Designing a minibinder against bacterial acylphosphatase

A tryptophan on a loop is the most distinctive residue of this site on bacterial acylphosphatase, a small enzyme that hydrolyses acyl phosphates. Nearby lie several arginines, a glycine-rich loop and a helix bearing aromatic rings. Our binder is a helical miniprotein of 63 residues.

Target sequence: MRQSAGQPADAAGGGGAAGRSRTVRAVVSGRVQGVGFRYFCQQEASALGLVGSVSNLDDGTVEVLAQGPSDDVSRLIAWLYRGPRWAEVDDVLVEERAPGCLSGTTFEVAR

Starting binder: STKERFERRKEELKQRRYSSGEEFDDDDLAEVLMNMIQEHGPGSEESKEAQKEYMEILKELLQ

Folding the sequences together gives this model.
């Protein structure tokens, strides 16, 4: 990877806790079951290095538990608003949870 | 053909699920599609055909 040594980027933000762990519970509603949502969610979350799970709830929604670096959790949430191509996502309700509260090391589909 | 390959992979996974006492579901079907897209590259004609087959089968499952 090359780096231009003469002019560092000045666009760095306020420097907060960008790498801090964030844990969320997201409930996705719409036509979101039966369309491969859990598989594609697992693929996205795993590519982001997140841990947690995705499952179908009896009320027709999809529950996502996700933990990892705050920016990566935010990226997964953005994906949830879109969903896989065949889904119709009506809403994503996001609840913050205590950082680090998930104990797993992978992101899994809970069946 | 791509259609025949998609169906073959679908049937192979379905057989493995039933041998394990599990059901074949929409996530399994998505796995078949993604494996073919990864093999042929997104945007390829094979991947477009695989997506078409995937959608046809999804419509049947949702009925």
């Amino acid at each position: 990877m090359r780096q231009s040594a003469g002019q560092p980027a000045d666009a760095a933000g306020g420097g907060g806790a960008a790498g801090r762990s964030r844990t969320v519970r997201a409930v996705v509603s719409g036509r979101v079951q039966g369309v491969g949502f859990r598989y594609f969610c697992q693929q996205e979350a795993s590519a982001l290095g997140l841990v947690g799970s995705v499952s179908n709830l009896d009320d027709g929604t999809v529950e996502v538990l996700a933990q990892g670096p705050s920016d990566d959790v935010s990226r997964l949430i953005a994906w949830l608003y879109r969903g896989p191509r065949w889904a119709e996502v009506d809403d994503v309700l996001v609840e913050e949870r205590a950082p680090g509260c998930l104990s797993g090391t992978t992101f899994e589909v809970a069946r | 053909s791509t259609k025949e390959r998609f169906e073959r992979r679908k049937e192979e996974l379905k057989q493995r699920r039933y041998s394990s006492g599990e059901e074949f579901d929409d996530d399994d079907l998505a796995e078949v599609l993604m494996n073919m897209i990864q093999e042929h590259g997104p945007g390829s004609e094979e991947s477009k055909e695989a997506q078409k087959e995937y959608m046809e089968i999804l419509k049947e499952l949702l009925q």

All structures and binding changes here come from a computational assessment of predicted interfaces, not from measurement.

Initially, the binder's second helix faces the target's Gly34 to Phe40 stretch, while its third lies against target Arg85 and Trp86. Each candidate makes one or more replacements in the reference, the best binder so far, and is compared with it.

Problem: Characterise the effect of E31I on binding to the target.

Solution: Unfavourable: predicted binding suffers greatly. Binder Glu31, in the second helix, rests against target Tyr39. With isoleucine, the binder has no reliable placement, so new contacts cannot be assigned. A side chain that branches next to the backbone may fit poorly where flexible glutamate does well. The starting design remains the reference.

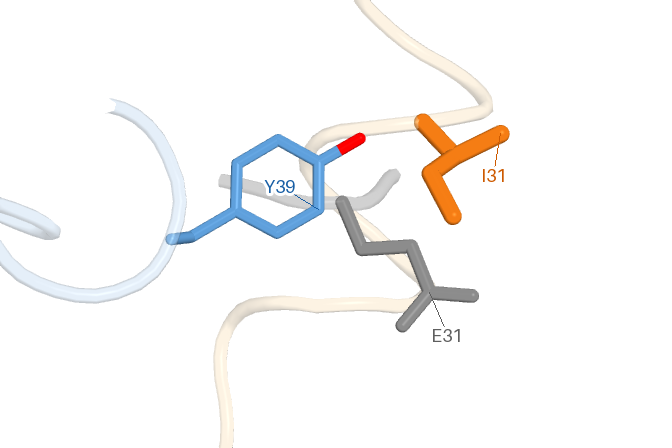
E31I laid onto the earlier pose beside target Tyr39, with the old side chain gray, the new one orange and the target residue blue. Dashes in these pictures mark polar contacts in a single prediction; only those that persist from model to model count as bonds in the text.

Problem: Does D27Q+A30Y+L62F sacrifice binding strength?

Solution: Yes, much predicted strength is lost. Binder Asp27 hydrogen-bonds to the backbone of target Arg38 and Tyr39 and forms salt bridges with Arg38 and Arg111. Binder Ala30 sits against target Tyr39 and Phe40, while binder Leu62 only grazes the site. The candidate cannot be placed with confidence and is dropped. Lost charge or crowding could be responsible, but neither is isolated.

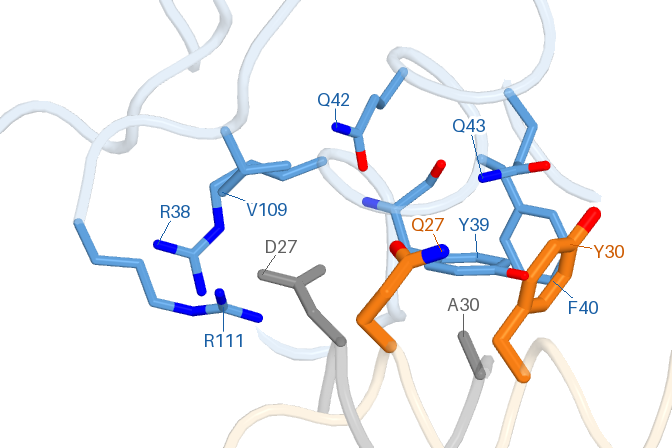
D27Q and A30Y overlaid on the earlier pose, near target Arg38, Tyr39, Phe40 and Arg111.

Problem: Say whether D28Y+A30M+Y54V hurts or helps binding.

Solution: It hurts predicted binding badly. In the reference, binder Asp28 pairs with target Arg111, Ala30 meets the target's aromatic helix, and Tyr54, in the third helix, leans on target Trp86. The replacements remove a charge, enlarge a small residue and take away a ring. The resulting complex is too uncertain to apportion blame, and none is kept.

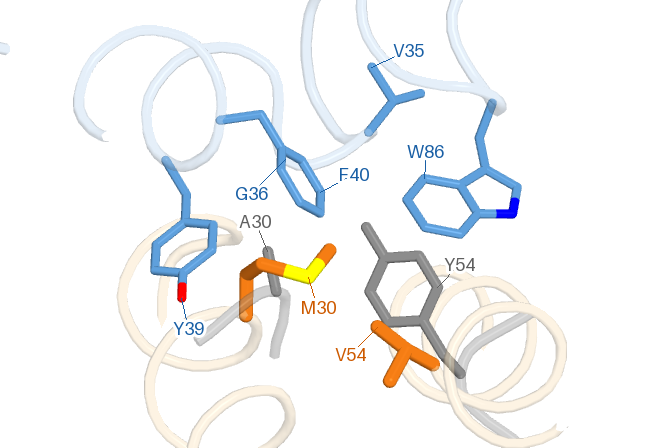
A30M and Y54V with target Tyr39, Phe40 and Trp86.

Problem: Could you say whether Q51E is a favourable change?

Solution: Yes, it is predicted to be favourable. Binder Gln51, in the third helix, hydrogen-bonds to target Arg85, and glutamate turns that contact into a salt bridge. The two side chains have nearly the same shape, so the gain probably comes from placing a negative charge opposite the arginine. Q51E joins the reference.

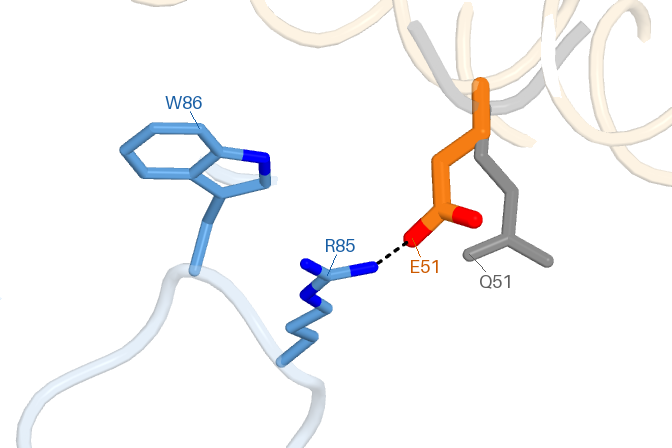
Q51E beside target Arg85 and Trp86.

Problem: D25F+E31I+L58Y would impair recognition of the target. True?

Solution: True, modelled recognition is severely impaired. Binder Asp25, in the loop before the second helix, pairs with target Arg38 and Arg111. Binder Glu31 touches target Tyr39, and binder Leu58 meets target Val35 and Trp86. No dependable arrangement emerges, and the reference stands. Since E31I is damaging alone, this says little about the other two replacements.

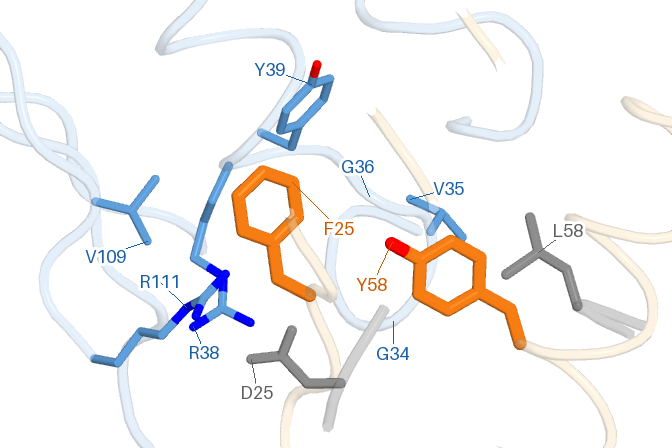
D25F and L58Y superimposed on the earlier pose, with target Val35, Arg38 and Arg111.

Problem: Would Y54I leave the binder binding any differently from the reference?

Solution: Yes, it is expected to bind far more weakly. In the reference, binder Tyr54 both lies against target Trp86 and hydrogen-bonds to the backbone of target Val35. Isoleucine is hydrophobic but has neither ring nor hydroxyl, which may explain why no convincing complex forms. Tyrosine stays.

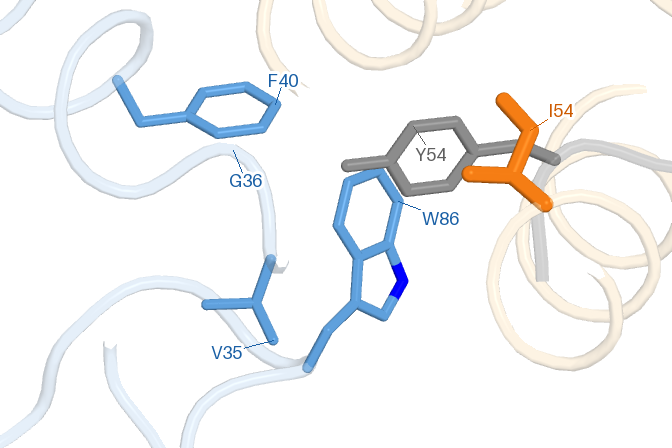
Y54I among target Val35, Gly36, Phe40 and Trp86.

Problem: What is the effect of R17W on binding?

Solution: Unfavourable: computed binding falls sharply. Binder Arg17, in the first helix, lies close to target Arg111, so removing its positive charge might seem helpful. Yet tryptophan leaves the binder's position unresolved. The contacts do not explain the loss, and arginine is retained.

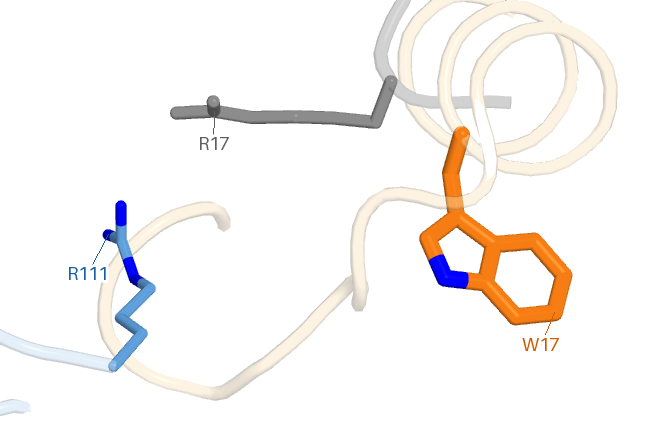
R17W next to target Arg111.

Problem: Does L13K+M55E+I57A cost binding strength?

Solution: No, predicted strength improves greatly. Binder Met55, in the third helix, simply rests on target Trp86. Glutamate keeps that contact, hydrogen-bonds to the tryptophan and adds a salt bridge to target Arg85. Elsewhere, binder Glu51 gains contact with Trp86, while binder Leu62 loses contact with target Val35.

Binder positions 13 and 57 make no consistent contact before or after. M55E is therefore the likeliest contributor, as a carboxylate suits both an arginine and an indole NH, but it is not tested alone. All three replacements are carried forward.

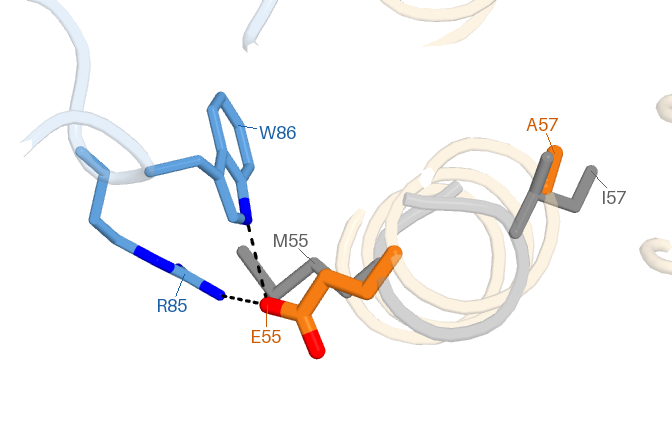
M55E and I57A with target Arg85 and Trp86.

Problem: Does E55D hurt or help binding?

Solution: It hurts, according to the prediction. Aspartate at binder position 55 keeps the hydrogen bond to target Trp86 but loses both the packing against it and the salt bridge to target Arg85. With the same charge on a side chain one carbon shorter, the likely problem is reach. Glu55 stays.

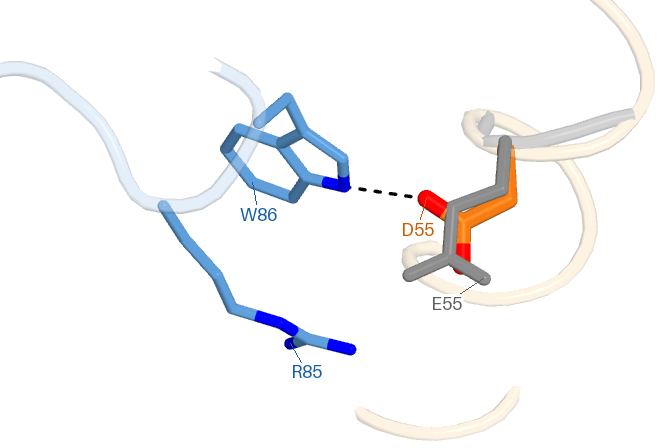
E55D beside target Arg85 and Trp86.

Problem: Is R17E+E31D+L58A a favourable change?

Solution: No, it is predicted to be very unfavourable. It reverses the binder's charge near target Arg111, shortens the side chain on target Tyr39, and trims the leucine touching target Val35 and Trp86. Lost packing may outweigh any electrostatic benefit, though the candidate's placement is too doubtful to tell. The reference is unchanged.

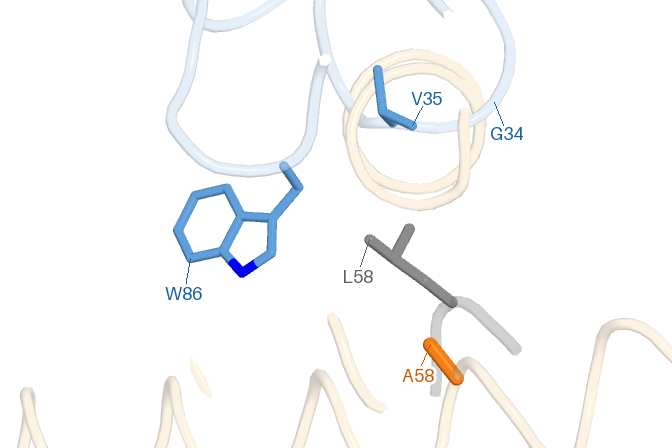
L58A laid onto the earlier pose, near target Gly34, Val35 and Trp86.

Problem: D25S would impair recognition of the target. True?

Solution: Not true; predicted recognition stays about steady. Binder Asp25 gives up salt bridges with target Arg38 and Arg111, and serine hydrogen-bonds to Arg111 instead. This loop charge seems dispensable, perhaps because binder Asp26 and Asp27 also engage Arg38. With no clear gain, the reference keeps aspartate.

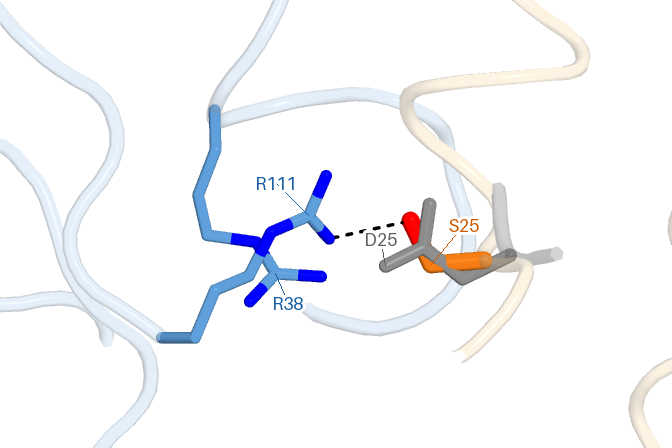
D25S with target Arg38 and Arg111.

Problem: Would D26N bind any differently from the reference?

Solution: Yes, far more weakly in the model. Binder Asp26, at the start of the second helix, hydrogen-bonds to the backbone of target Gly34, Val35 and Gly36 and pairs with target Arg38. Asparagine is similar in size, yet yields no trustworthy complex and is rejected. Backbone NH groups beside an arginine make a natural cradle for an anion, which a neutral amide probably fills poorly.

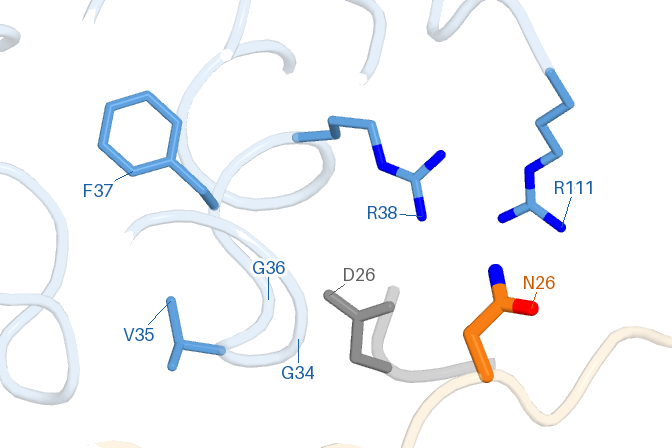
D26N overlaid on the earlier pose, by target Gly34, Val35, Gly36 and Arg38.

Problem: Characterise the effect of M34Y on binding.

Solution: Favourable: predicted binding improves. Binder Met34, in the second helix, lies against target Tyr39 and Phe40. Tyrosine keeps both contacts and also reaches target Gln43. Its broad ring plausibly covers this aromatic patch more fully than methionine's narrow chain. M34Y enters the reference.

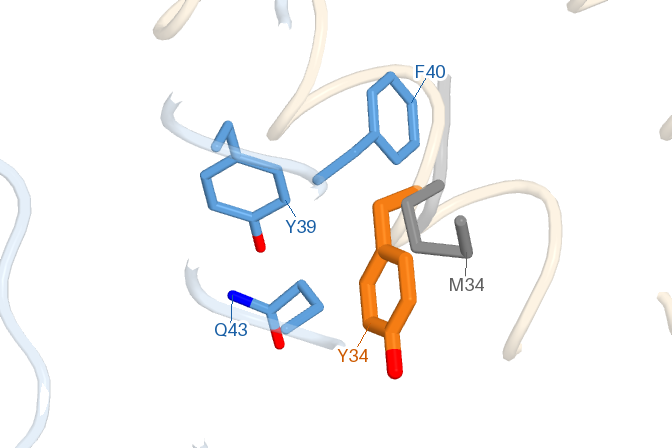
M34Y with target Tyr39, Phe40 and Gln43.

Problem: Does E31T sacrifice binding strength?

Solution: Yes, the computed loss is large. Binder Glu31 still rests on target Tyr39 in the reference, whereas the threonine candidate finds no settled position. Threonine is polar but short and branched, so polarity alone seems insufficient here. Glutamate remains.

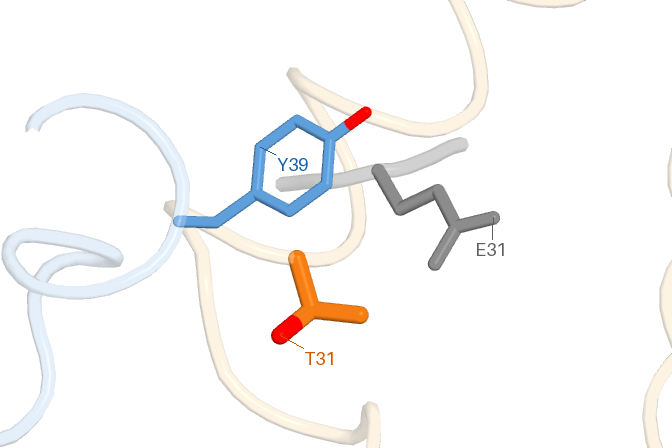
E31T superimposed on the earlier pose beside target Tyr39.

Problem: Say whether E7R+D26S+D27E hurts or helps binding.

Solution: It hurts modelled binding severely. Binder position 7, in the first helix, has no lasting target contact either way. Binder Ser26 merely touches target Gly34, losing aspartate's backbone hydrogen bonds and salt bridge. Binder Glu27 preserves the bonds to target Arg38 and Tyr39 and adds contact with target Gly36 and Arg111. Together with D26N, this suggests position 26 as the main cause without proving it. The candidate is set aside.

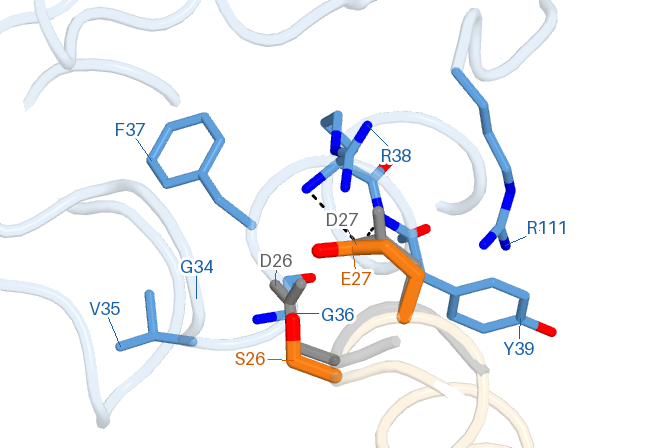
D26S and D27E along target Gly34 to Tyr39, with Arg111.

Problem: Would E31V change how strongly the binder binds?

Solution: Yes, it is predicted to bind far more weakly. Valine replaces the binder glutamate lying on target Tyr39, and the complex becomes uncertain, so the reference holds. Like isoleucine and threonine, valine is uncharged and branches next to the backbone, which helices tend to disfavour. Shape, charge or helix stability could each matter, and the contacts do not separate them.

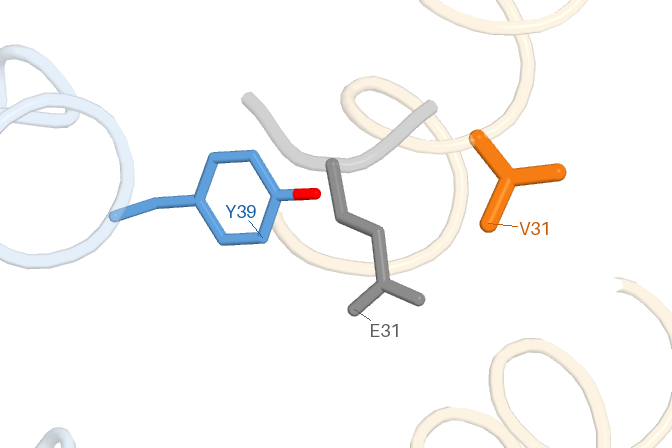
E31V laid onto the earlier pose next to target Tyr39.

The best design overall carries L13K+Q51E+M55E+I57A together with M34Y. Its interface is confidently modelled, and its predicted binding is far better than that of the start.

Final binder: STKERFERRKEEKKQRRYSSGEEFDDDDLAEVLYNMIQEHGPGSEESKEAEKEYEEALKELLQ

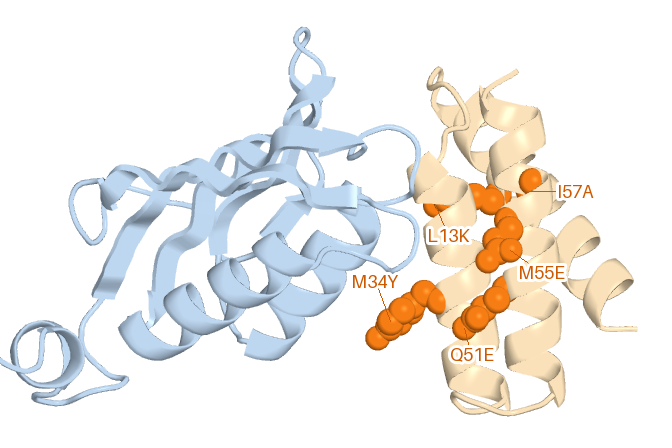
The whole final complex, with the target pale blue, the binder pale orange and side chains that differ from the start as orange spheres.

What does this target want? The predictions favour acidic side chains of the right length, flanked by aromatic packing. Binder Asp26 and Asp27 meet the target backbone from Gly34 to Tyr39 and pair with target Arg38, and even asparagine is a poor substitute at position 26. In the third helix, glutamates at binder positions 51 and 55 engage target Arg85, with aspartate apparently too short at 55. Binder position 25 is more forgiving and accepts serine.

Around those charges, the predictions favour tyrosine at binder position 34, against target Tyr39, Phe40 and Gln43, and at position 54, against target Trp86 and the Val35 backbone. They also favour keeping binder Glu31 on target Tyr39. Small Ala30 and hydrophobic Leu58 are sensible to retain in the binder, though they are only changed in combinations. The replacements to avoid, on these predictions, are a neutral residue at binder position 26, isoleucine, threonine or valine at 31, isoleucine at 54 and tryptophan at 17.